The site on this target, the sulfur carrier subunit of a bacterial molybdopterin synthase, is built mostly from loops. It mixes exposed nonpolar side chains with backbone groups and a few charges, so a binder must cover the greasy patches without stripping polar atoms of their partners. All structures and binding effects here are computed rather than measured, and they may be mistaken.

Target sequence: MKVNVLYFAHLKTITQKKEEKIDLPNQSTLLELHQELKKKYPHFLDTPYLSAAINEAYTHFNTSLKEGDTVCFIPPVAGG

Starting nanobody (VHH): QVQLVESGGGSVQAGGSLRLSCAASGRTSSIFLMAWFRQAPGKERENVAVINVEIGSTYYAESVKGRFTISRDNAKNTVYLQMNSLKPEDTAVYYCAAFKGPPDPDDVERHVDYWGQGTQVTVSS

Backbone model:
């Protein structure tokens, strides 16, 4: 299945992209997507304070992804 | 709706080790982060370590980095703090904390949703 990942702030700098389509096994979770991105980008954020959204709604990393989902990883706010 | 129970505190000589446990019960699926804080007498409470219970990423205060390890057992809804090479300066009440959402890293304590009752750690010279 394919999902769209949007990159903002330092993640845009790290990936050199505004967005990216990622191909995943069916029933993959947001956690598995995060793990794939850490393999692809060595400096991808690995902080306990990272959160994520699917289709603009904050969600837990164990949530299953669906074909065509839009995912955003949200680093901690400025000053943090 | 979430209860946190610390255990494993006690007295130890400098250079020794202790392992703290924090068992979470209740609506534990709402927990995003867990952390350990400590408060020595007459001092402000400080964050010691943080773990994201879903992705496993951690943070450590500089004063404990390399000596303390936070870990998790999600099947038991429990986090641990392994404290090695203990110093008298580590003497404090240690508190388990849980968060329903991401805190501001510059003010982590402000965003704690649930606290444990604390467990005393005493390190004698």
């Amino acid at each position: 299945m394919k999902v769209n990942v949007l990159y903002f702030a330092h993640l845009k700098t790290i990936t050199q992209k505004k967005e990216e389509k990622i191909d995943l096994p069916n029933q993959s979770t947001l956690l598995e997507l995060h793990q794939e991105l850490k393999k692809k980008y060595p400096h991808f954020l690995d902080t306990p304070y990272l959160s994520a959204a699917i289709n603009e709604a904050y969600t837990h990393f164990n949530t299953s992804l669906k074909e065509g989902d839009t995912v955003c990883f949200i680093p901690p706010v400025a000053g943090g | 709706q979430v209860q946190l129970v610390e255990s494993g505190g006690g007295s130890v000589q400098a250079g020794g080790s202790l392992r703290l446990s924090c068992a979470a019960s209740g609506r534990t699926s709402s927990i995003f982060l867990m952390a350990w804080f400590r408060q020595a007498p007459g001092k402000e409470r400080e964050n010691v370590a943080v773990i994201n219970v879903e992705i496993g990423s951690t943070y450590y205060a500089e004063s404990v980095k390399g000596r303390f390890t936070i870990s998790r057992d999600n099947a038991k809804n429990t986090v641990y703090l392994q404290m090695n090479s203990l110093k008298p300066e580590d003497t404090a009440v240690y508190y388990c904390a849980a968060f329903k959402g991401p805190p501001d890293p510059d003010d982590v304590e402000r965003h704690v949703d649930y606290w444990g009752q604390g467990t005393q750690v005493t390190v004698s010279s």

Residues are numbered sequentially along each chain, not by an antibody scheme. At the start, the binder's three recognition loops, CDR1 to CDR3, gather around the target's Pro48 and Tyr49. CDR2 also reaches the target's His60 and Phe61, and CDR3 reaches its Pro76. Each trial alters the running best, initially this design, and all substitutions are in the binder.

## Trial 1: S57M and P105F

Where S57M and P105F are made, predicted affinity slips. In CDR2, the binder's Ser57 hydrogen-bonds to the target's Asp46 and touches Thr47 and Pro48; in CDR3, its Pro105 rests against the target's Tyr49 and Pro76. Methionine gives up the hydroxyl and phenylalanine adds bulk, but the variant cannot be placed reliably, so neither can be singled out. Both are dropped.

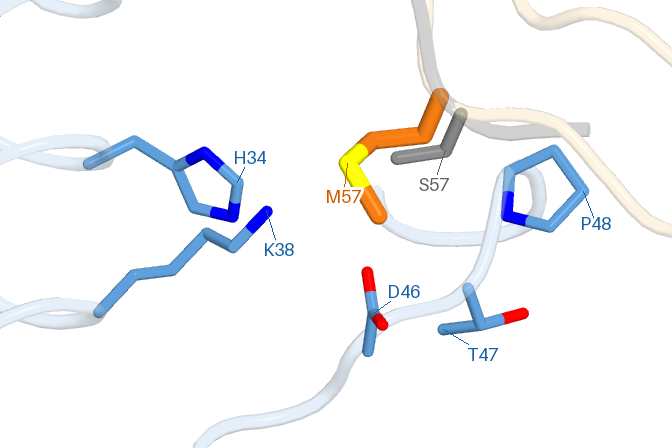
S57M near the target's Asp46, Thr47 and Pro48, with the old side chain gray, the new one orange and target residues blue. In every panel, a dashed line is a polar contact in that particular model; the description keeps to bonds found in a majority of the models.

## Trial 2: I55Y

With I55Y, the binder likely ranks above the running best. Its Ile55, in CDR2, makes only nonpolar contact, with the target's Leu31 and Phe61. Tyrosine leaves Leu31 but keeps Phe61, adds His34, Pro48 and Leu50, and hydrogen-bonds to the backbone of Thr47, Pro48 and Leu50. A ring with a polar tip appears to suit this recess, covering its walls while pairing with its backbone. Tyr55 is carried forward.

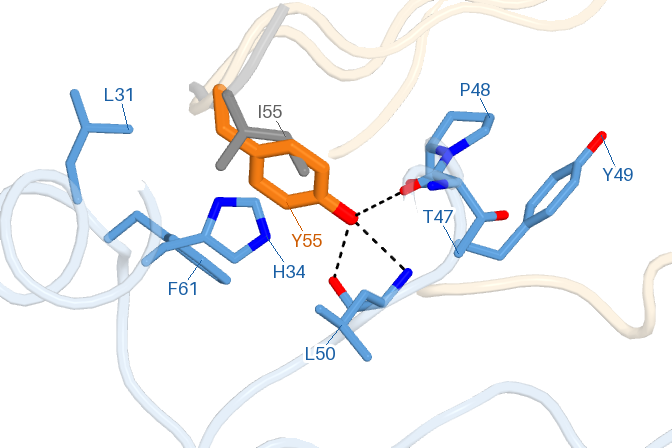
I55Y among the target's His34, Thr47, Pro48, Leu50 and Phe61.

## Trial 3: F32Y and S57K

The model's verdict on F32Y with S57K is greatly impaired binding. The binder's Phe32, in CDR1, lies against the target's Ser51, and Ser57 bonds to its Asp46. Lysine might pair with that aspartate, but it also brings positive charge toward the target's Lys38. No dependable pose emerges to separate this from the effect of the added hydroxyl at 32, and the pair is discarded.

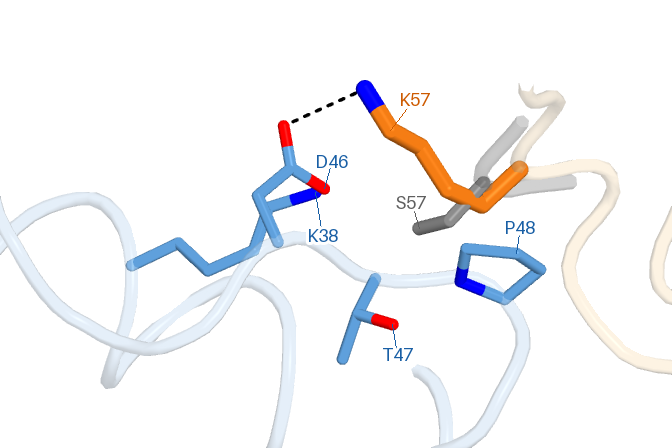
S57K beside the target's Lys38, Asp46 and Thr47.

## Trial 4: Y55F and Y59E

Y55F with Y59E gives a worse predicted binder. Phe55 keeps the tyrosine's ring contacts but loses its hydrogen bonds to the target's backbone. Glu59, also in CDR2, still touches the target's Pro48 and gains a hydrogen bond to Tyr49, while the binder's Phe32 leaves the target's Ser51. The missing hydroxyl at 55 is a plausible cause, though not an isolated one. Neither substitution stays.

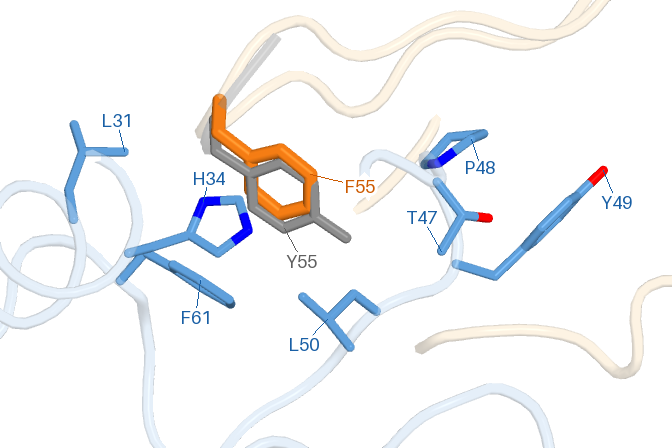
Y55F with the target's His34, Thr47, Pro48, Leu50 and Phe61.

## Trial 5: D104P and P105Y

When D104P and P105Y enter CDR3, computed affinity climbs. The binder's Asp104 only grazes the target's tail, whereas proline settles against Ala78 and Gly79. Tyr105 retains the target's Tyr49 and Pro76, adds Val77 and Ala78, and forms a backbone-to-backbone hydrogen bond with Val77. The binder's Asp106 now reaches Ala78 too. The loop seems to fit this uncharged stretch more closely, and both substitutions are kept, sharing the credit.

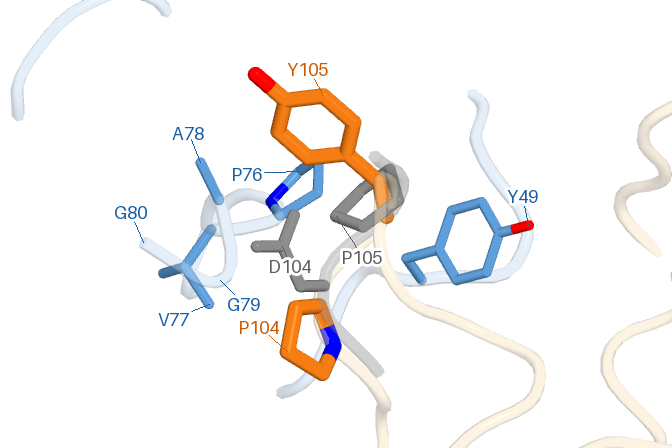
P105Y and D104P along the target's Tyr49 and Pro76 to Gly80.

## Trial 6: Y55W and S57Y

With Y55W and S57Y, the binder likely falls far below the running best. Tryptophan lacks the hydroxyl with which Tyr55 reaches the target's backbone, and tyrosine is much larger than the serine beside the target's Asp46 and Thr47. Crowding is a reasonable guess, but the model finds no convincing arrangement to inspect. The running best stands.

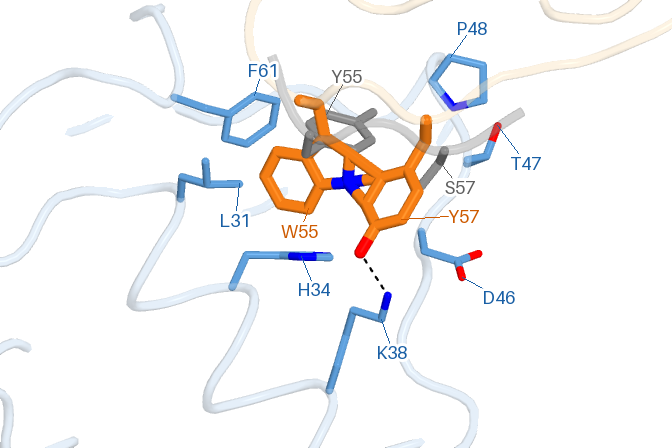
Y55W and S57Y near the target's His34, Asp46, Pro48 and Phe61.

## Trial 7: L33I

For L33I, the model reports much poorer binding. The binder's Leu33, in CDR1, touches both Pro48 and Tyr49 of the target; isoleucine, which branches closer to the backbone, touches only Tyr49. Less cover for Pro48 may matter in this design, although so small a change hardly explains so large a drop. Leucine stays.

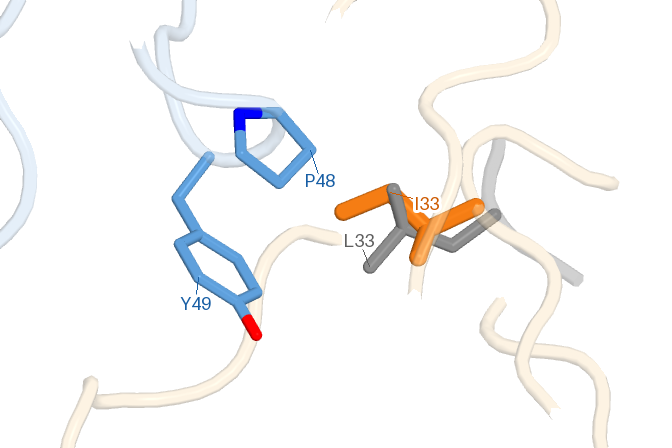
L33I next to the target's Pro48 and Tyr49.

## Trial 8: N52M and Y59F

N52M with Y59F makes a far worse predicted binder, without a trustworthy pose. In CDR2, Asn52 lies against the target's Pro48 and hydrogen-bonds to its backbone, while Tyr59 touches the same proline. Methionine cannot replace the amide's hydrogen bond, which may leave a carbonyl unpaired, but the hydroxyl at 59 is removed too. Both are set aside.

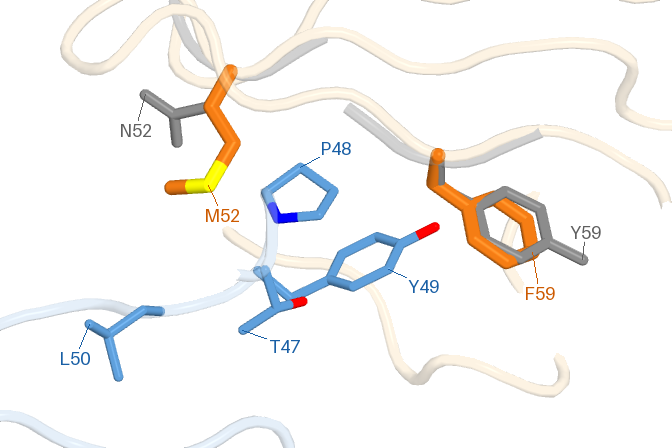
N52M and Y59F, laid onto the earlier design's pose, near the target's Pro48 and Tyr49.

## Trial 9: E54L and Y55F

Where E54L and Y55F are combined, modelled affinity falls sharply. The binder's Glu54, in CDR2, hydrogen-bonds to the target's His60 and the backbone of Phe61; leucine merely touches Leu30, Thr59 and Phe61. Phe55 loses its backbone bonds and shifts from Pro48 and Phe61 toward the target's Leu30, Ser51 and Phe73. These polar links probably hold CDR2 in register, a job that nonpolar contact does not take over. Neither substitution is retained.

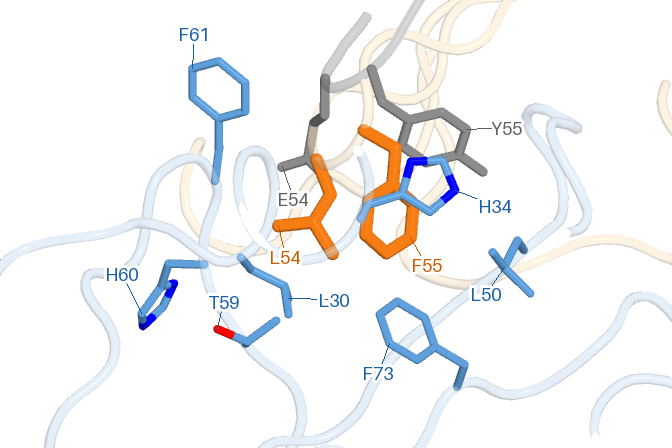
Y55F and E54L among the target's Leu30, His34, Leu50, His60, Phe61 and Phe73.

## Trial 10: Y55S

With Y55S, the binder likely ranks below the running best. Serine touches only the target's Phe61 and makes none of the backbone bonds, and the binder's Glu54 also loses its packing against Phe61. A hydroxyl evidently is not enough without the ring that fills the recess and carries it to the backbone. Tyr55 remains.

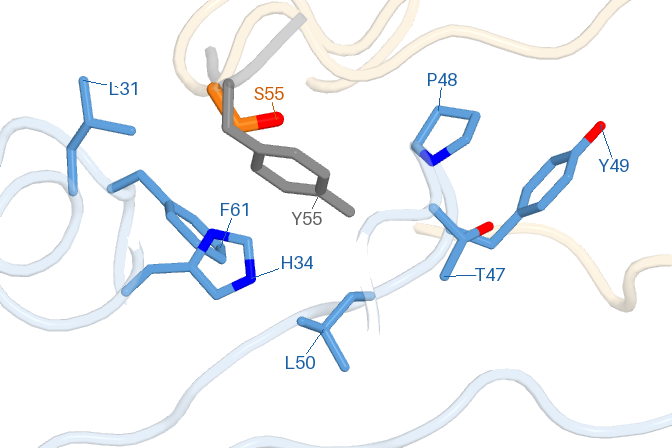
Y55S facing the target's His34, Pro48, Leu50 and Phe61.

## Trial 11: P104D and D106E

The calculation for P104D with D106E indicates impaired binding. In CDR3, Pro104 lies against the target's Ala78 and Gly79, while Asp106 touches Ala78 and bonds to the Gly79 backbone. Neither replacement keeps a stable contact, and the binder's Tyr105 loses its backbone bond to the target's Val77. The loop's hold on the tail seems to depend on its residues acting together. Both substitutions are dropped.

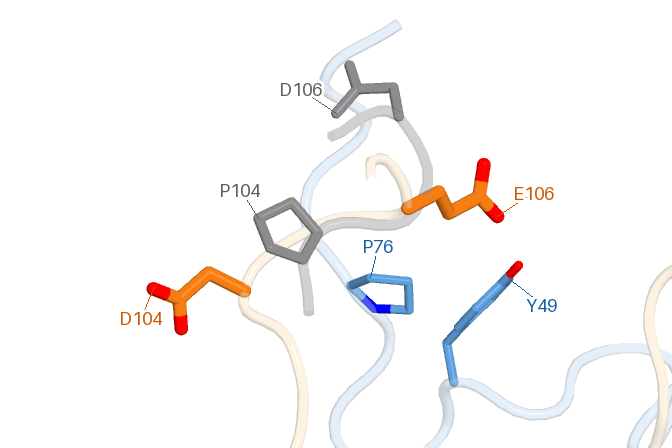
D106E and P104D, with the old binder laid onto the new pose, near the target's Tyr49 and Pro76.

## Trial 12: L33I and S57D

L33I with S57D yields a better predicted binder. Asp57 gives up serine's hydrogen bond to the target's Asp46 and sits near that like charge, but it keeps Thr47 and forms a salt bridge with Lys38. Ile33 again loses the target's Pro48, and the binder's Tyr105 loses Tyr49. Since L33I alone fared badly, the salt bridge is the likelier source of the gain. Both substitutions are carried forward.

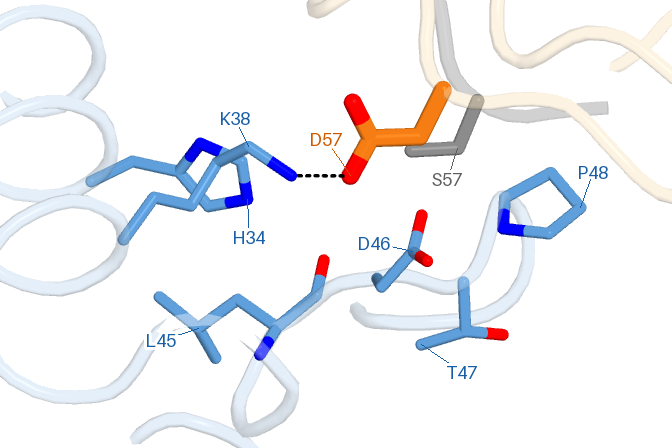
S57D near the target's Lys38, Asp46 and Thr47.

## Trial 13: T58Y and Y59I

Where T58Y and Y59I are made in CDR2, expected affinity rises. Position 58 only brushes the target's Pro48 before and after, and Ile59 rests against it as tyrosine did. Elsewhere, the binder's Tyr105 regains the target's Tyr49. A subtle reseating is possible, but the local contacts do not explain the improvement. Both join the running best.

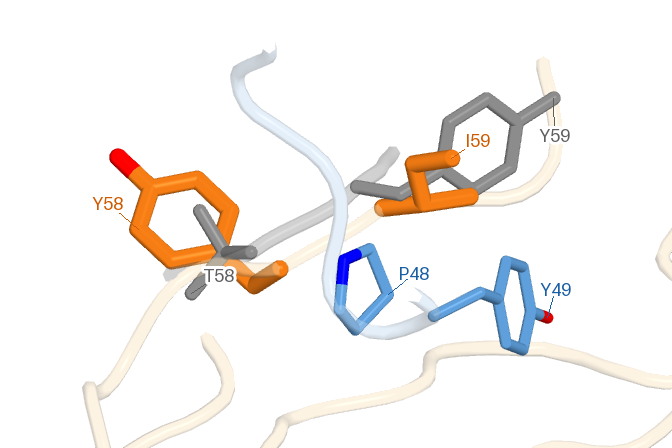
Y59I and T58Y beside the target's Pro48 and Tyr49.

## Trial 14: N52W

With N52W, the binder likely ranks far below the running best, and its placement becomes uncertain. A large indole replaces the small amide that bonds to the backbone of the target's Pro48. Together with the methionine variant, this suggests that the position needs a compact polar group. Asn52 stays.

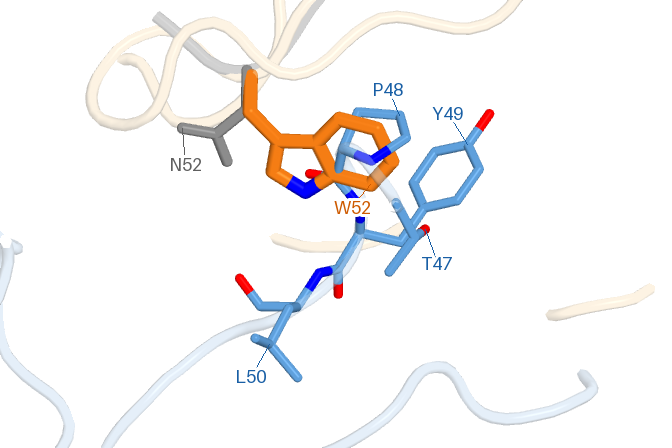
N52W, laid onto the earlier design's pose, near the target's Thr47 to Leu50.

## Trial 15: S29I and D106W

The model gives S29I with D106W severely impaired binding and no reliable pose. The binder's Ser29, in CDR1, scarcely reaches the target's His60, whereas Asp106 touches its Ala78 and bonds to the Gly79 backbone. Replacing that carboxylate with a bulky ring is the more obvious disturbance, though the isoleucine cannot be excluded. Neither is kept.

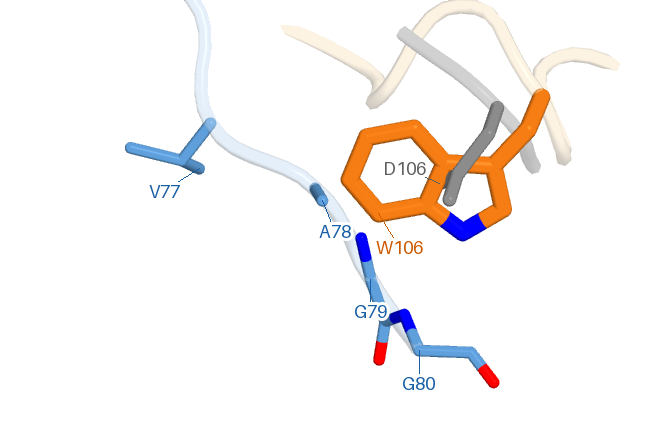
D106W, laid onto the earlier design's pose, beside the target's Val77 to Gly80.

## Trial 16: Y58R and D106E

Y58R with D106E produces a much worse predicted binder. Arg58, like tyrosine, hardly meets the target's Pro48. Glu106 loses the bond to the target's Gly79 and only skims Ala78. The binder's Phe32, Pro102 and Pro104 also lose the target's Phe61, Tyr49 and Ala78, respectively. Glutamate may be too long for the backbone bond, absent in both trials that use it, but it is never tested alone. The pair is discarded.

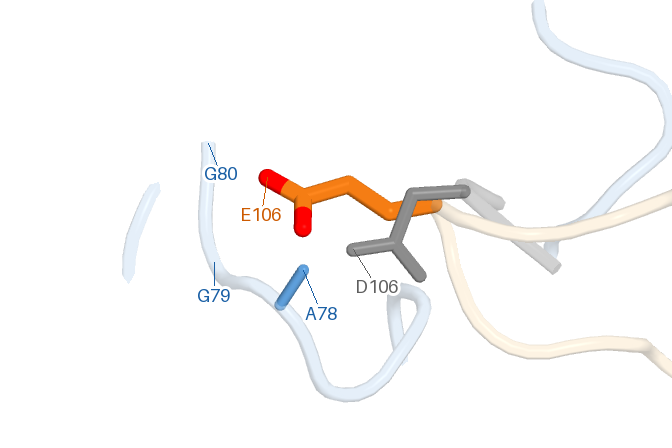
D106E next to the target's Ala78, Gly79 and Gly80.

## Trial 17: V50F and P104V

Where V50F and P104V are made, predicted affinity drops steeply. The binder's Val50, in CDR2, fits against the target's Pro48 and Tyr49, and Pro104 against its Ala78 and Gly79. Phenylalanine may overfill the first site, and valine may loosen a loop that proline stiffens. Without a credible pose these remain conjectures, and both substitutions are dropped.

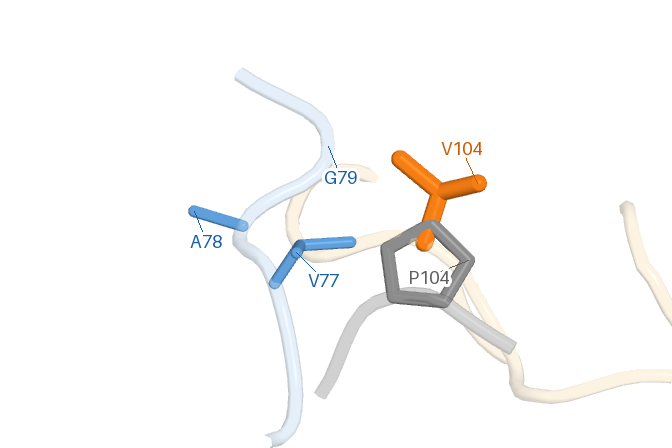
P104V, laid onto the earlier design's pose, near the target's Val77, Ala78 and Gly79.

## Trial 18: D57S

With D57S, the binder likely ranks beneath the running best. Serine restores the hydrogen bond to the target's Asp46 and the contact with Pro48, but forfeits the salt bridge to Lys38. This reversal isolates position 57 and suggests that the ion pair is worth more, despite repulsion from Asp46. Asp57 is retained.

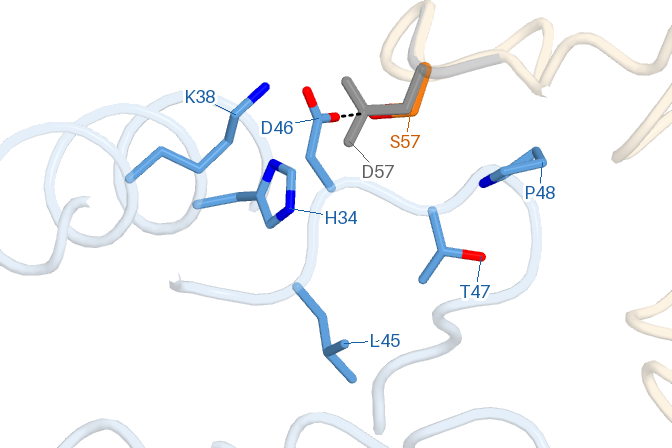
D57S near the target's Lys38, Asp46, Thr47 and Pro48.

## Trial 19: F32D and D57Y

For F32D with D57Y, the model predicts far weaker binding and cannot settle on a pose. The binder's Phe32 by now lies against the target's Leu50, Ser51 and Phe61, a largely nonpolar patch ill suited to a carboxylate. Tyrosine at 57 removes the charge that pairs with the target's Lys38. Either could account for the loss, and neither is kept.

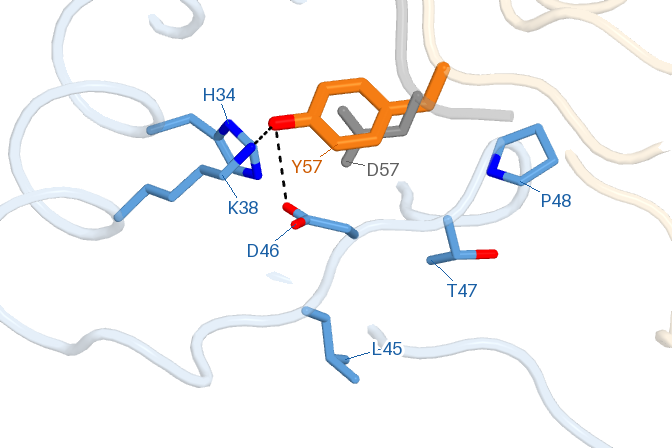
D57Y beside the target's Lys38, Asp46 and Thr47.

## What the target wants

The best design overall comes from trial 13 and carries L33I, I55Y, S57D, T58Y, Y59I, D104P and P105Y. It is predicted to bind far better than the start, and its interface is modelled with confidence.

Final sequence: QVQLVESGGGSVQAGGSLRLSCAASGRTSSIFIMAWFRQAPGKERENVAVINVEYGDYIYAESVKGRFTISRDNAKNTVYLQMNSLKPEDTAVYYCAAFKGPPPYDDVERHVDYWGQGTQVTVSS

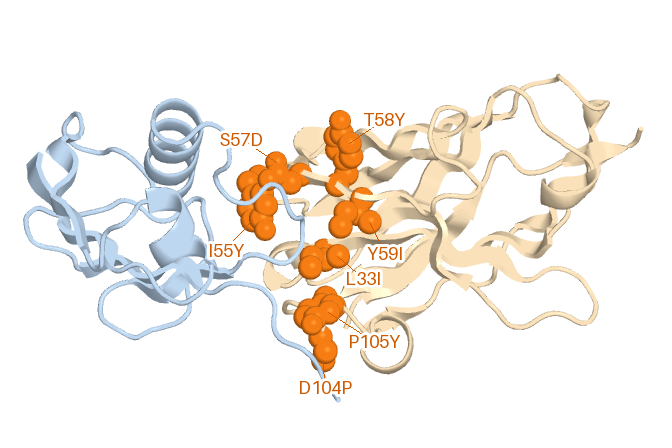
The final complex, with the target pale blue, the binder pale orange and side chains that differ from the start as orange spheres.

The predictions favor a binder that surrounds the target's Pro48 and Tyr49 with modest nonpolar side chains, here Ile33, Val50, Ile59, Pro102, Pro103 and Val108, and sets Phe32 against the target's Leu50 and Phe61. Isoleucine at 33 is tolerated in this design but has no demonstrated advantage.

In CDR2, single substitutions support tyrosine at 55, for both packing and backbone bonds, aspartate at 57 for the target's Lys38, and a compact amide at 52 for the Pro48 backbone. Paired substitutions suggest keeping Glu54 for the target's His60 and Phe61 and, in CDR3, Pro104, Tyr105 and Asp106 for its tail.

The predictions discourage bulk at binder positions 50, 52, 57 and 106, and trading hydrogen-bonding groups for purely nonpolar ones at 54 and 55, though most of this evidence comes from pairs. They favor close nonpolar packing, held in place by polar groups just long enough to reach their partners.